A binder for this site has to cover a chemically mixed surface, where loop backbone, a strand edge, histidines and acidic side chains lie among hydrophobic patches. Burying nonpolar surface is generally favorable, but a polar group stripped of water needs a new partner. The target is a DUF3152 domain-containing protein from Streptomycetaceae, and the binder is a 71-residue minibinder.

Target sequence: MGKGTALRYRVDVEDGLDLSAADVARQVEHILVDRRGWTADGHSAFQRVSGGDTDFVVRIATPGTVDKICGEYGLDTGGEVNCSVAENVMVNLKRWLLATPVYAKDVTAYRALIINHEVGHFLGHNHVGCPGPGRPAPAMMQQIKGMNGCVPNVWPYDGQGRLLTGPAVP

Starting binder: MKRELTTSDNIAFRRFLRRNEKEVAEIVKKEGRLTAESLRELVKKTGEKELLRIKSPSSYESFLKSLSASI

Backbone model:
Amino acid sequence: MGKGTALRYRVDVEDGLDLSAADVARQVEHILVDRRGWTADGHSAFQRVSGGDTDFVVRIATPGTVDKICGEYGLDTGGEVNCSVAENVMVNLKRWLLATPVYAKDVTAYRALIINHEVGHFLGHNHVGCPGPGRPAPAMMQQIKGMNGCVPNVWPYDGQGRLLTGPAVP
Amino acid sequence: MKRELTTSDNIAFRRFLRRNEKEVAEIVKKEGRLTAESLRELVKKTGEKELLRIKSPSSYESFLKSLSASI
């Protein structure tokens, strides 16, 4: 895992969904390689693979499937949210298609937040709060719970390589 | 401050949960959740070498917080 070795990941879409797995995979890949994404930490790199061993899997799934998988690890997703458990980044189809009220007019931005937030957990980052009114909401903030005066933001880093973070939360 | 575990340690824990998913599901069914104590006991029971050296309860708690439902 260290510097010089990319984390390998696969993108899966649950069978029967009206989504192109190839299109979803391209969107996920574009998010993870963005210069404002986790690669800006200078140590993280990602390689999308179609098969074989992976470090994690991004899976788009129905709300029921997300609830089942995340529930096996004790998480209550209530049919509404994504989760990060074991080697899975579980993406709730409802969030992928509809976003949240804050992001309803920019679903593409919200998809970046989903991926950055859940991969951030995989990398070992935990939740933080809003650093203050008018500040960009950190990618590791639970934005669905309220913005607390922060403005929407989906990237872990700004365009100058600085981590967008906030106070620790319980 | 913040990251008690290395990224490599965190990934080792996540791989461990995948490898032992039946046992993890049973712990959750019996106890309602996976705790730092139950996870450490499972690591000791299986003898997982990459994780045996991680003894601090706060490291286990930090990892468990990364198993998250939101956004």

All structures and binding effects here are inferred by computation, not observed. The binder's first helix runs along the target, and a short strand near its C-terminus pairs with a target strand. Every mutation is in the binder, and each trial modifies and is compared with the incumbent, the best design so far.

## Trial 1: N10D and V28A

In the first helix, N10 hydrogen-bonds to the backbone of target H121 and F122, and V28 rests on target E72 and Y73. How do N10D and V28A change predicted affinity?

It falls sharply. D10 loses those bonds, A28 keeps only Y73, and binder T7 lets go of target L123. Aspartate probably cannot replace the amide as a hydrogen-bond donor, though the smaller residue at 28 may share the blame.

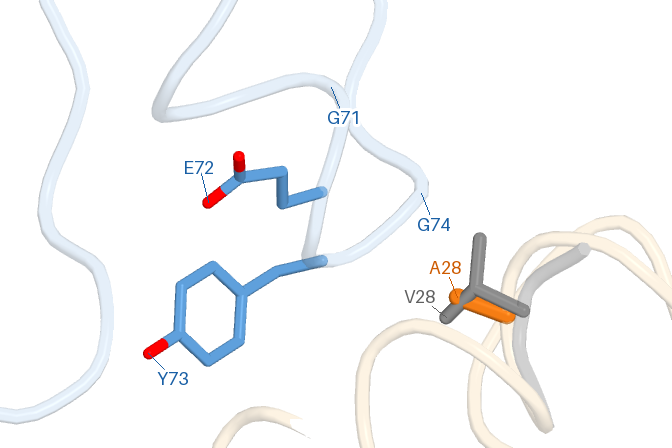
V28A near target E72 and Y73, with the old side chain gray, the new one orange and target residues blue. Here and below, any dashes link polar atoms that lie close in one sampled model; a bond that most other predictions lack is treated as absent in the text.

## Trial 2: A25K and I71P

A25, in the first helix, only grazes target E72. The terminal I71 lies against target Y110, L113, I114 and H117, its backbone bonded to Y110. Are A25K and I71P expected to enhance or reduce affinity?

They are expected to enhance it, and both enter the incumbent. K25 forms a salt bridge with E72, P71 keeps the hydrophobic patch but releases Y110, and binder R14 gains a bond to the backbone of target H121. Charge pairing is a plausible source of the gain, but neither mutation is tested alone.

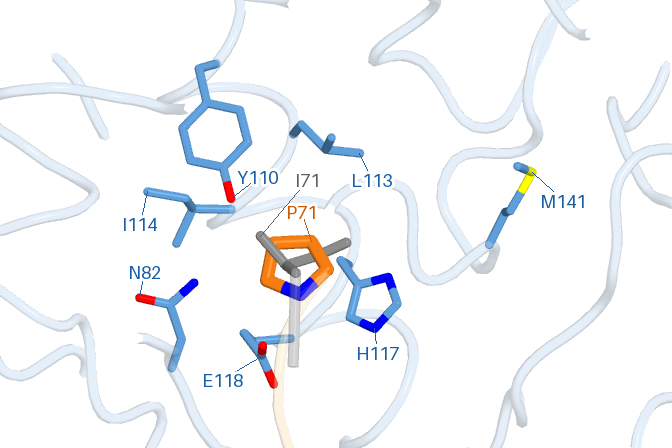
I71P among target Y110, L113, I114 and H117.

## Trial 3: R14Y and E21Q

Midway along the first helix, R14 hydrogen-bonds to target S84 and the backbone of A86 and H121, while E21 brushes target Y73. Are R14Y and E21Q likely to harm binding?

Yes, the predicted harm is large. Y14 covers target S84 through E87 and F122 without any of arginine's hydrogen bonds, and Q21 stays peripheral. Broad contact apparently cannot replace a guanidinium group that ties separate target segments together.

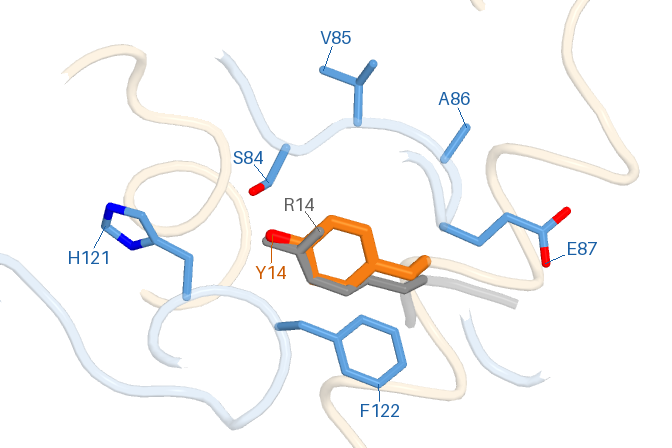
R14Y beside target S84, A86, H121 and F122.

## Trial 4: N10F and I11Y

N10 bonds to the backbone of target H121 and F122, and its neighbor I11 sits against target L7 and F122. What do N10F and I11Y do to predicted affinity?

It drops steeply. F10 merely leans on target G124, Y11 keeps only L7, and binder R15 loses its salt bridge to target D55. The rings may be too bulky here, and phenylalanine offers the target backbone no polar partner.

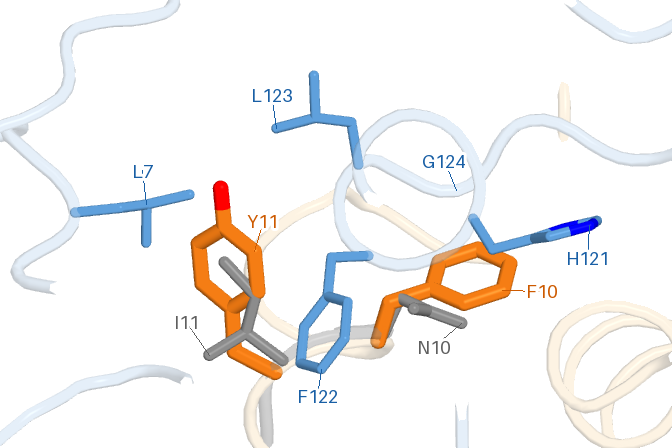
N10F and I11Y near target L7, F122 and G124.

## Trial 5: L17N and L67F

L17, in the first helix, touches target Y73 and A86, and L67, just before the binder's strand, touches target V85. Should L17N and L67F enhance or reduce affinity?

The prediction is a reduction. N17 has little contact left, while F67 spreads across Y73, V85 and A86. The ring reaches the surface that leucine vacates, but seemingly does not make up for a polar residue in this hydrophobic cluster.

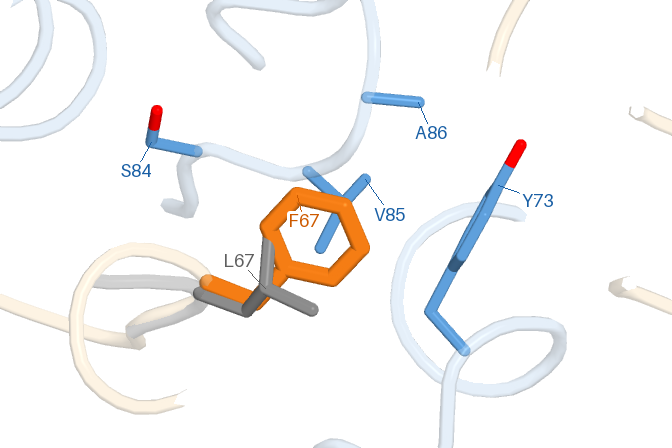
L67F beside target Y73, V85 and A86.

## Trial 6: L17F and A69V

L17 lies against target Y73 and A86, and the strand residue A69 bonds through its backbone to target Q142. Are L17F and A69V likely to be harmful?

Yes, binding is predicted to weaken. F17 keeps the same partners and V69 adds target L75, T77 and V81, but binder R14 loses its bond to target H121. The added bulk may shift the binder slightly; the contacts give no firmer explanation.

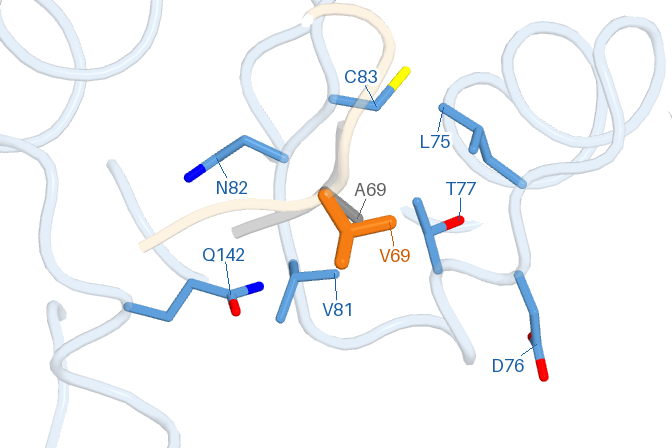
A69V near target L75, T77, V81 and Q142.

## Trial 7: N10L and R14V

N10 and R14, a helical turn apart, both hydrogen-bond to the backbone of target H121, and R14 also bonds to target S84 and A86. How does predicted affinity respond to N10L and R14V?

It falls sharply, and the binder cannot be placed reliably enough to read new contacts. Neither side chain can form a hydrogen bond, so the helix probably loses the anchors that set its position.

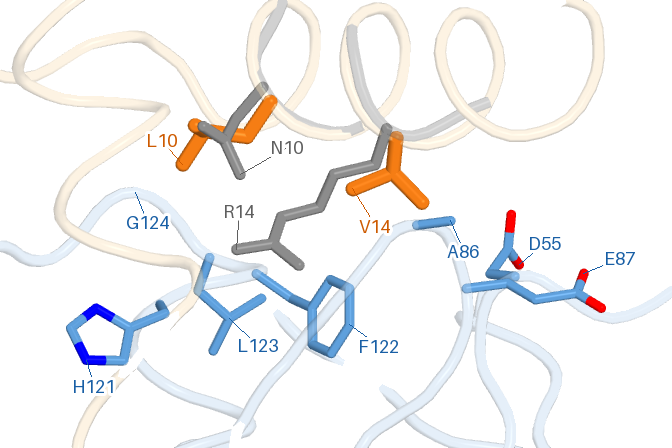
N10L and R14V with target A86, H121, F122 and G124.

## Trial 8: R18S and S68G

R18, in the first helix, forms a salt bridge with target E87. The strand residue S68 pairs with the backbone of target S84, touches H121 and bonds to H127. Are R18S and S68G expected to enhance or reduce affinity?

Neither is expected, so the incumbent stays. S18 hydrogen-bonds to E87, and G68 keeps the strand pairing while losing the histidines. Both original side chains seem dispensable here, although opposing effects could cancel.

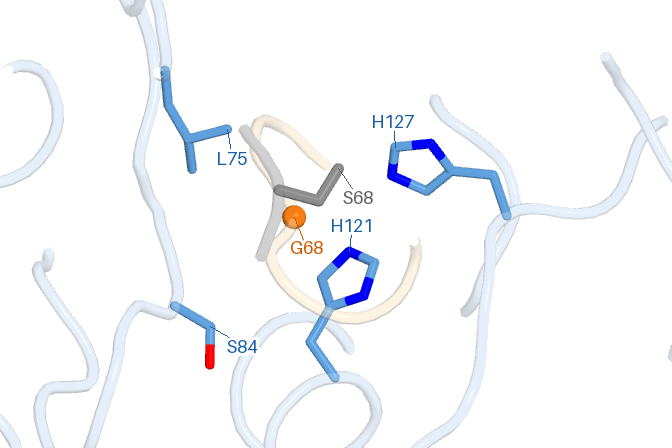
S68G near target S84, H121 and H127.

## Trial 9: R14M and E21I

R14 links target S84, A86 and H121, while E21 makes only glancing contact with target Y73. Are R14M and E21I likely to harm binding?

Yes, severe harm is likely. M14 rests on target S84 and V85, I21 settles against Y73, and the binder shifts on the target. Methionine is long and flexible like arginine, which suggests that the missing feature is the charged, hydrogen-bonding tip.

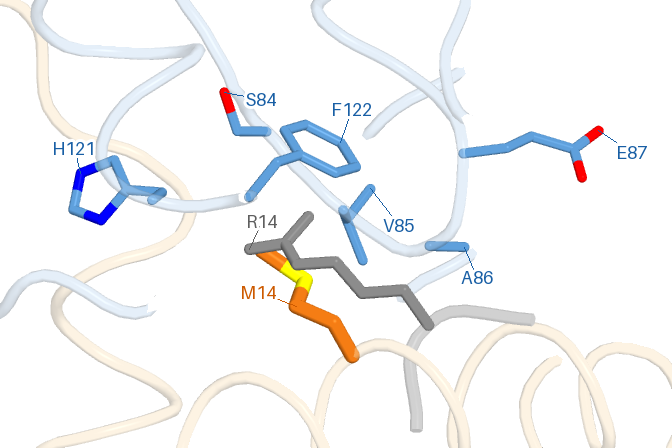
R14M beside target S84, V85, A86 and H121.

## Trial 10: R14G and R15Y

Next to R14 and its bonds to target S84, A86 and H121, R15 forms a salt bridge with target D55. How do R14G and R15Y affect predicted affinity?

The predicted loss is large. G14 hardly reaches A86, Y15 lies against target E87, and binder N10 loses its bonds to the target backbone. The damage probably spreads because these polar contacts support one another, and glycine may also loosen the helix.

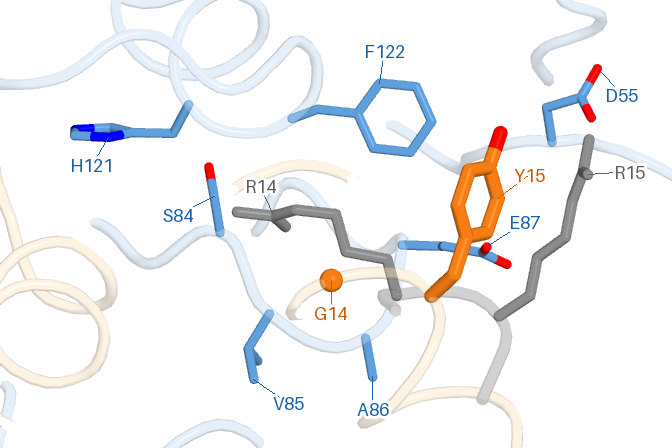
R14G and R15Y near target D55, S84, A86 and E87.

## Trial 11: M1R and L67Y

M1, at the N-terminus, has no lasting target contact, and L67 rests on target V85. Should M1R and L67Y enhance or reduce affinity?

They are expected to reduce it greatly. R1 remains free, while Y67 touches V85 and bonds to the backbone of target Y73. Meanwhile binder L17 loses Y73 and binder S62 loses target N126. As with phenylalanine, a ring at 67 may gain contacts at the expense of the surrounding fit.

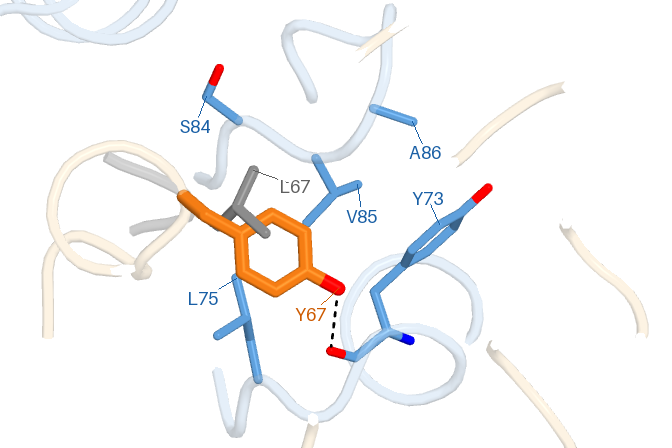
L67Y beside target Y73 and V85.

## Trial 12: N10Y and A69H

N10 bonds to the backbone of target H121 and F122, and the backbone of A69 bonds to target Q142. Are N10Y and A69H likely to be harmful?

Yes, weaker binding is predicted. Y10 keeps only a contact with target G124, H69 trades Q142 for target L75, and binder S62 again releases target N126. Both positions may have too little room for a ring.

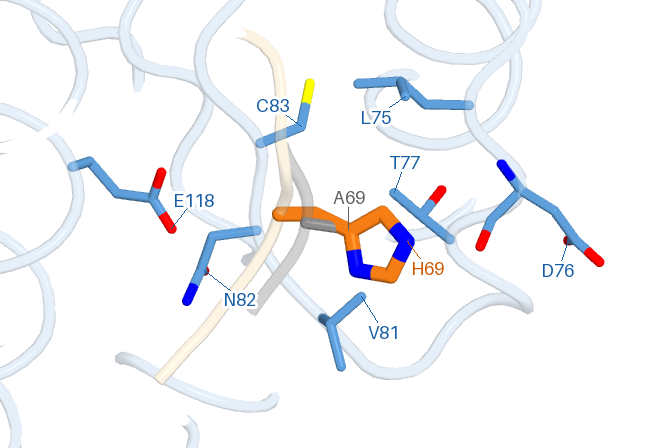
A69H near target L75, T77 and V81.

## Trial 13: E4P and N10S

E4, in the loop before the first helix, skims target G124, and N10 bonds to the backbone of target H121 and F122. What happens to predicted affinity with E4P and N10S?

It rises, and both mutations join the incumbent. S10 bonds to the backbone of F122 and G124. P4 makes no stable contact, but binder L5 now lies against G124. Serine plausibly supplies a donor in less space, and proline may stiffen the loop; their shares cannot be separated.

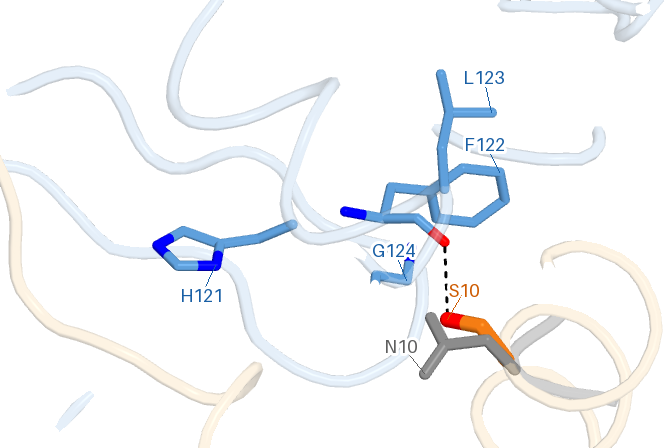
N10S beside target H121, F122 and G124.

## Trial 14: E21K and S68G

E21 sits near the like charge of target E72, and S68 engages target S84, H121 and H127. Are E21K and S68G expected to enhance or reduce affinity?

They are expected to reduce it. K21 makes a salt bridge with E72, but G68 loses the strand pairing and holds the histidines only loosely. Since binder K25 already pairs with E72, another lysine may add little.

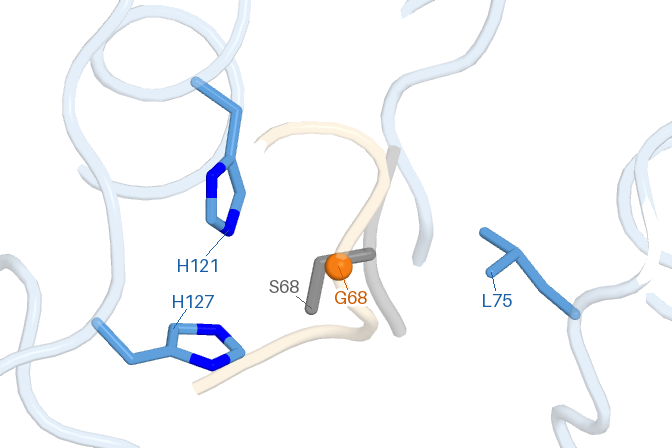
S68G near target L75, H121 and H127.

## Trial 15: R3L and E21K

R3, in the N-terminal loop, bonds to the backbone of target L123 and touches H125, while E21 lies near target E72. Are R3L and E21K likely to harm binding?

Yes, harm is likely. L3 leaves the target, K21 bridges to E72, and binder S68 loses its strand pairing despite being unchanged. That pairing is lost in both E21K designs, hinting that the new salt bridge has a cost elsewhere.

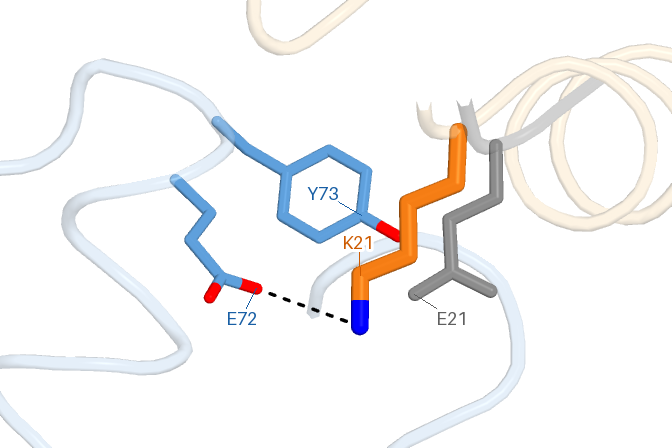
E21K beside target E72 and Y73.

## Trial 16: K25R and P71I

K25 forms a salt bridge with target E72, and P71 lies against target Y110, L113, I114 and H117. How do K25R and P71I change predicted affinity?

It holds steady, and the incumbent is retained. R25 touches E72 without the salt bridge, while I71 covers much the same patch and bonds through its backbone to Y110. Either these replacements are roughly equivalent, or a gain offsets a loss.

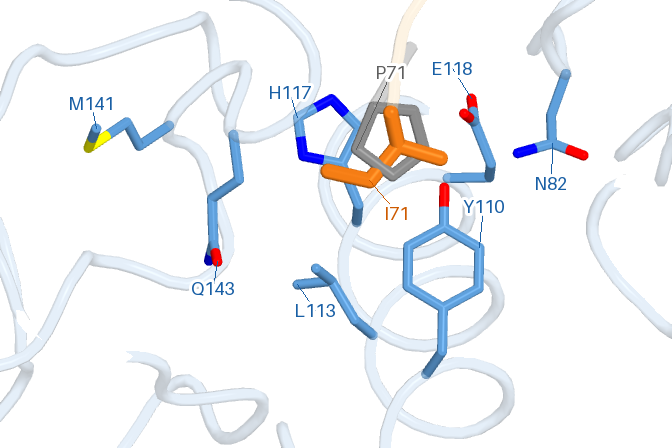
P71I among target N82, Y110, L113 and H117.

## Trial 17: S10F and K25A

S10 bonds to the backbone of target F122 and G124, and K25 pairs with target E72. Should S10F and K25A enhance or reduce affinity?

A large reduction is expected. F10 touches G124 without hydrogen bonding, and A25 scarcely reaches E72. Both polar attachments are gone, and the earlier results with rings at 10 make phenylalanine a likely contributor.

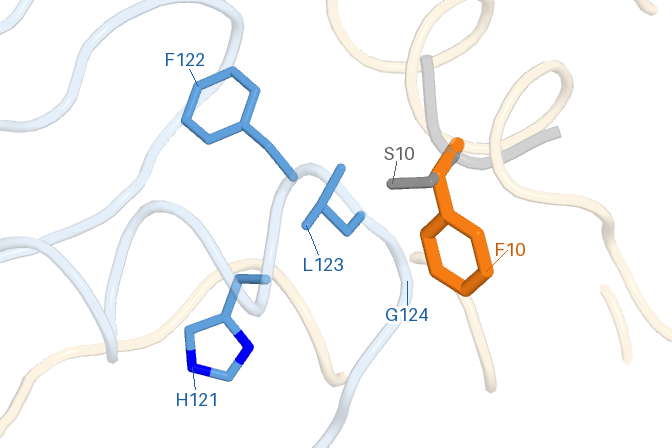
S10F beside target F122 and G124.

## Trial 18: R18S and S68G

In the current incumbent, R18 touches target E87, and S68 engages target S84, H121 and H127. Are R18S and S68G likely to be harmful in this setting?

No, they are likely neutral, and neither is kept. S18 bonds to E87 and G68 loses the strand pairing, while binder R14 and S66 gain bonds to the target backbone that may compensate. Losing that pairing therefore cannot by itself explain the E21K results.

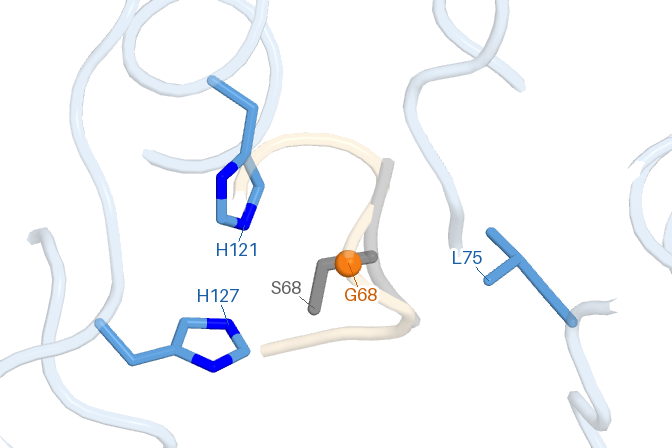
S68G near target L75, H121 and H127.

## What the target wants

The best design comes from trial 13 and carries E4P, N10S, A25K and I71P. It is predicted to bind better than the starting design, with a confidently modelled interface.

Final binder: MKRPLTTSDSIAFRRFLRRNEKEVKEIVKKEGRLTAESLRELVKKTGEKELLRIKSPSSYESFLKSLSASP

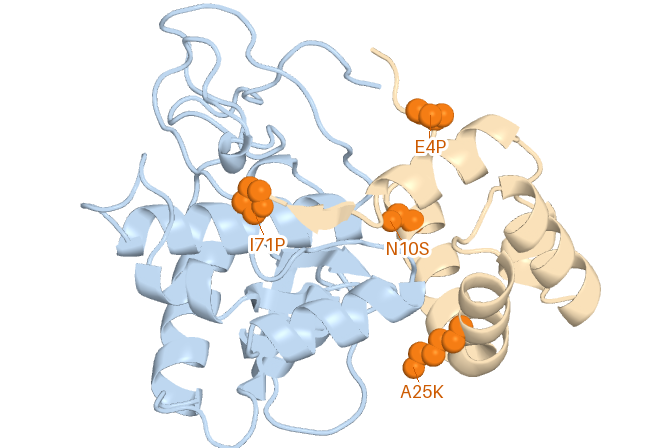
The final complex, with the target pale blue, the binder pale orange and side chains that differ from the start as orange spheres.

The predictions favor a first helix anchored by hydrogen bonds. Binder position 14 is best left as arginine, reaching target S84, A86 and H121, since every design that replaces it fares far worse. Position 10 suits a small neutral donor, serine or asparagine, facing the backbone around target F122. Designs with aspartate, leucine or a ring there all lose ground.

Around these anchors, the predictions favor aliphatic residues at binder 11, 17, 28 and 67, a small residue at 69, and proline or isoleucine at 71 against target L113 and I114. Target E72 is well served by a basic residue at binder 25, and target D55 by binder R15. Binder R18 and S68 appear more replaceable.

Because the mutations come in pairs, these preferences are inferences. They argue against lysine at 21, extra bulk at 67 and 69, and above all trading the hydrogen bonds at 10 and 14 for hydrophobic contact.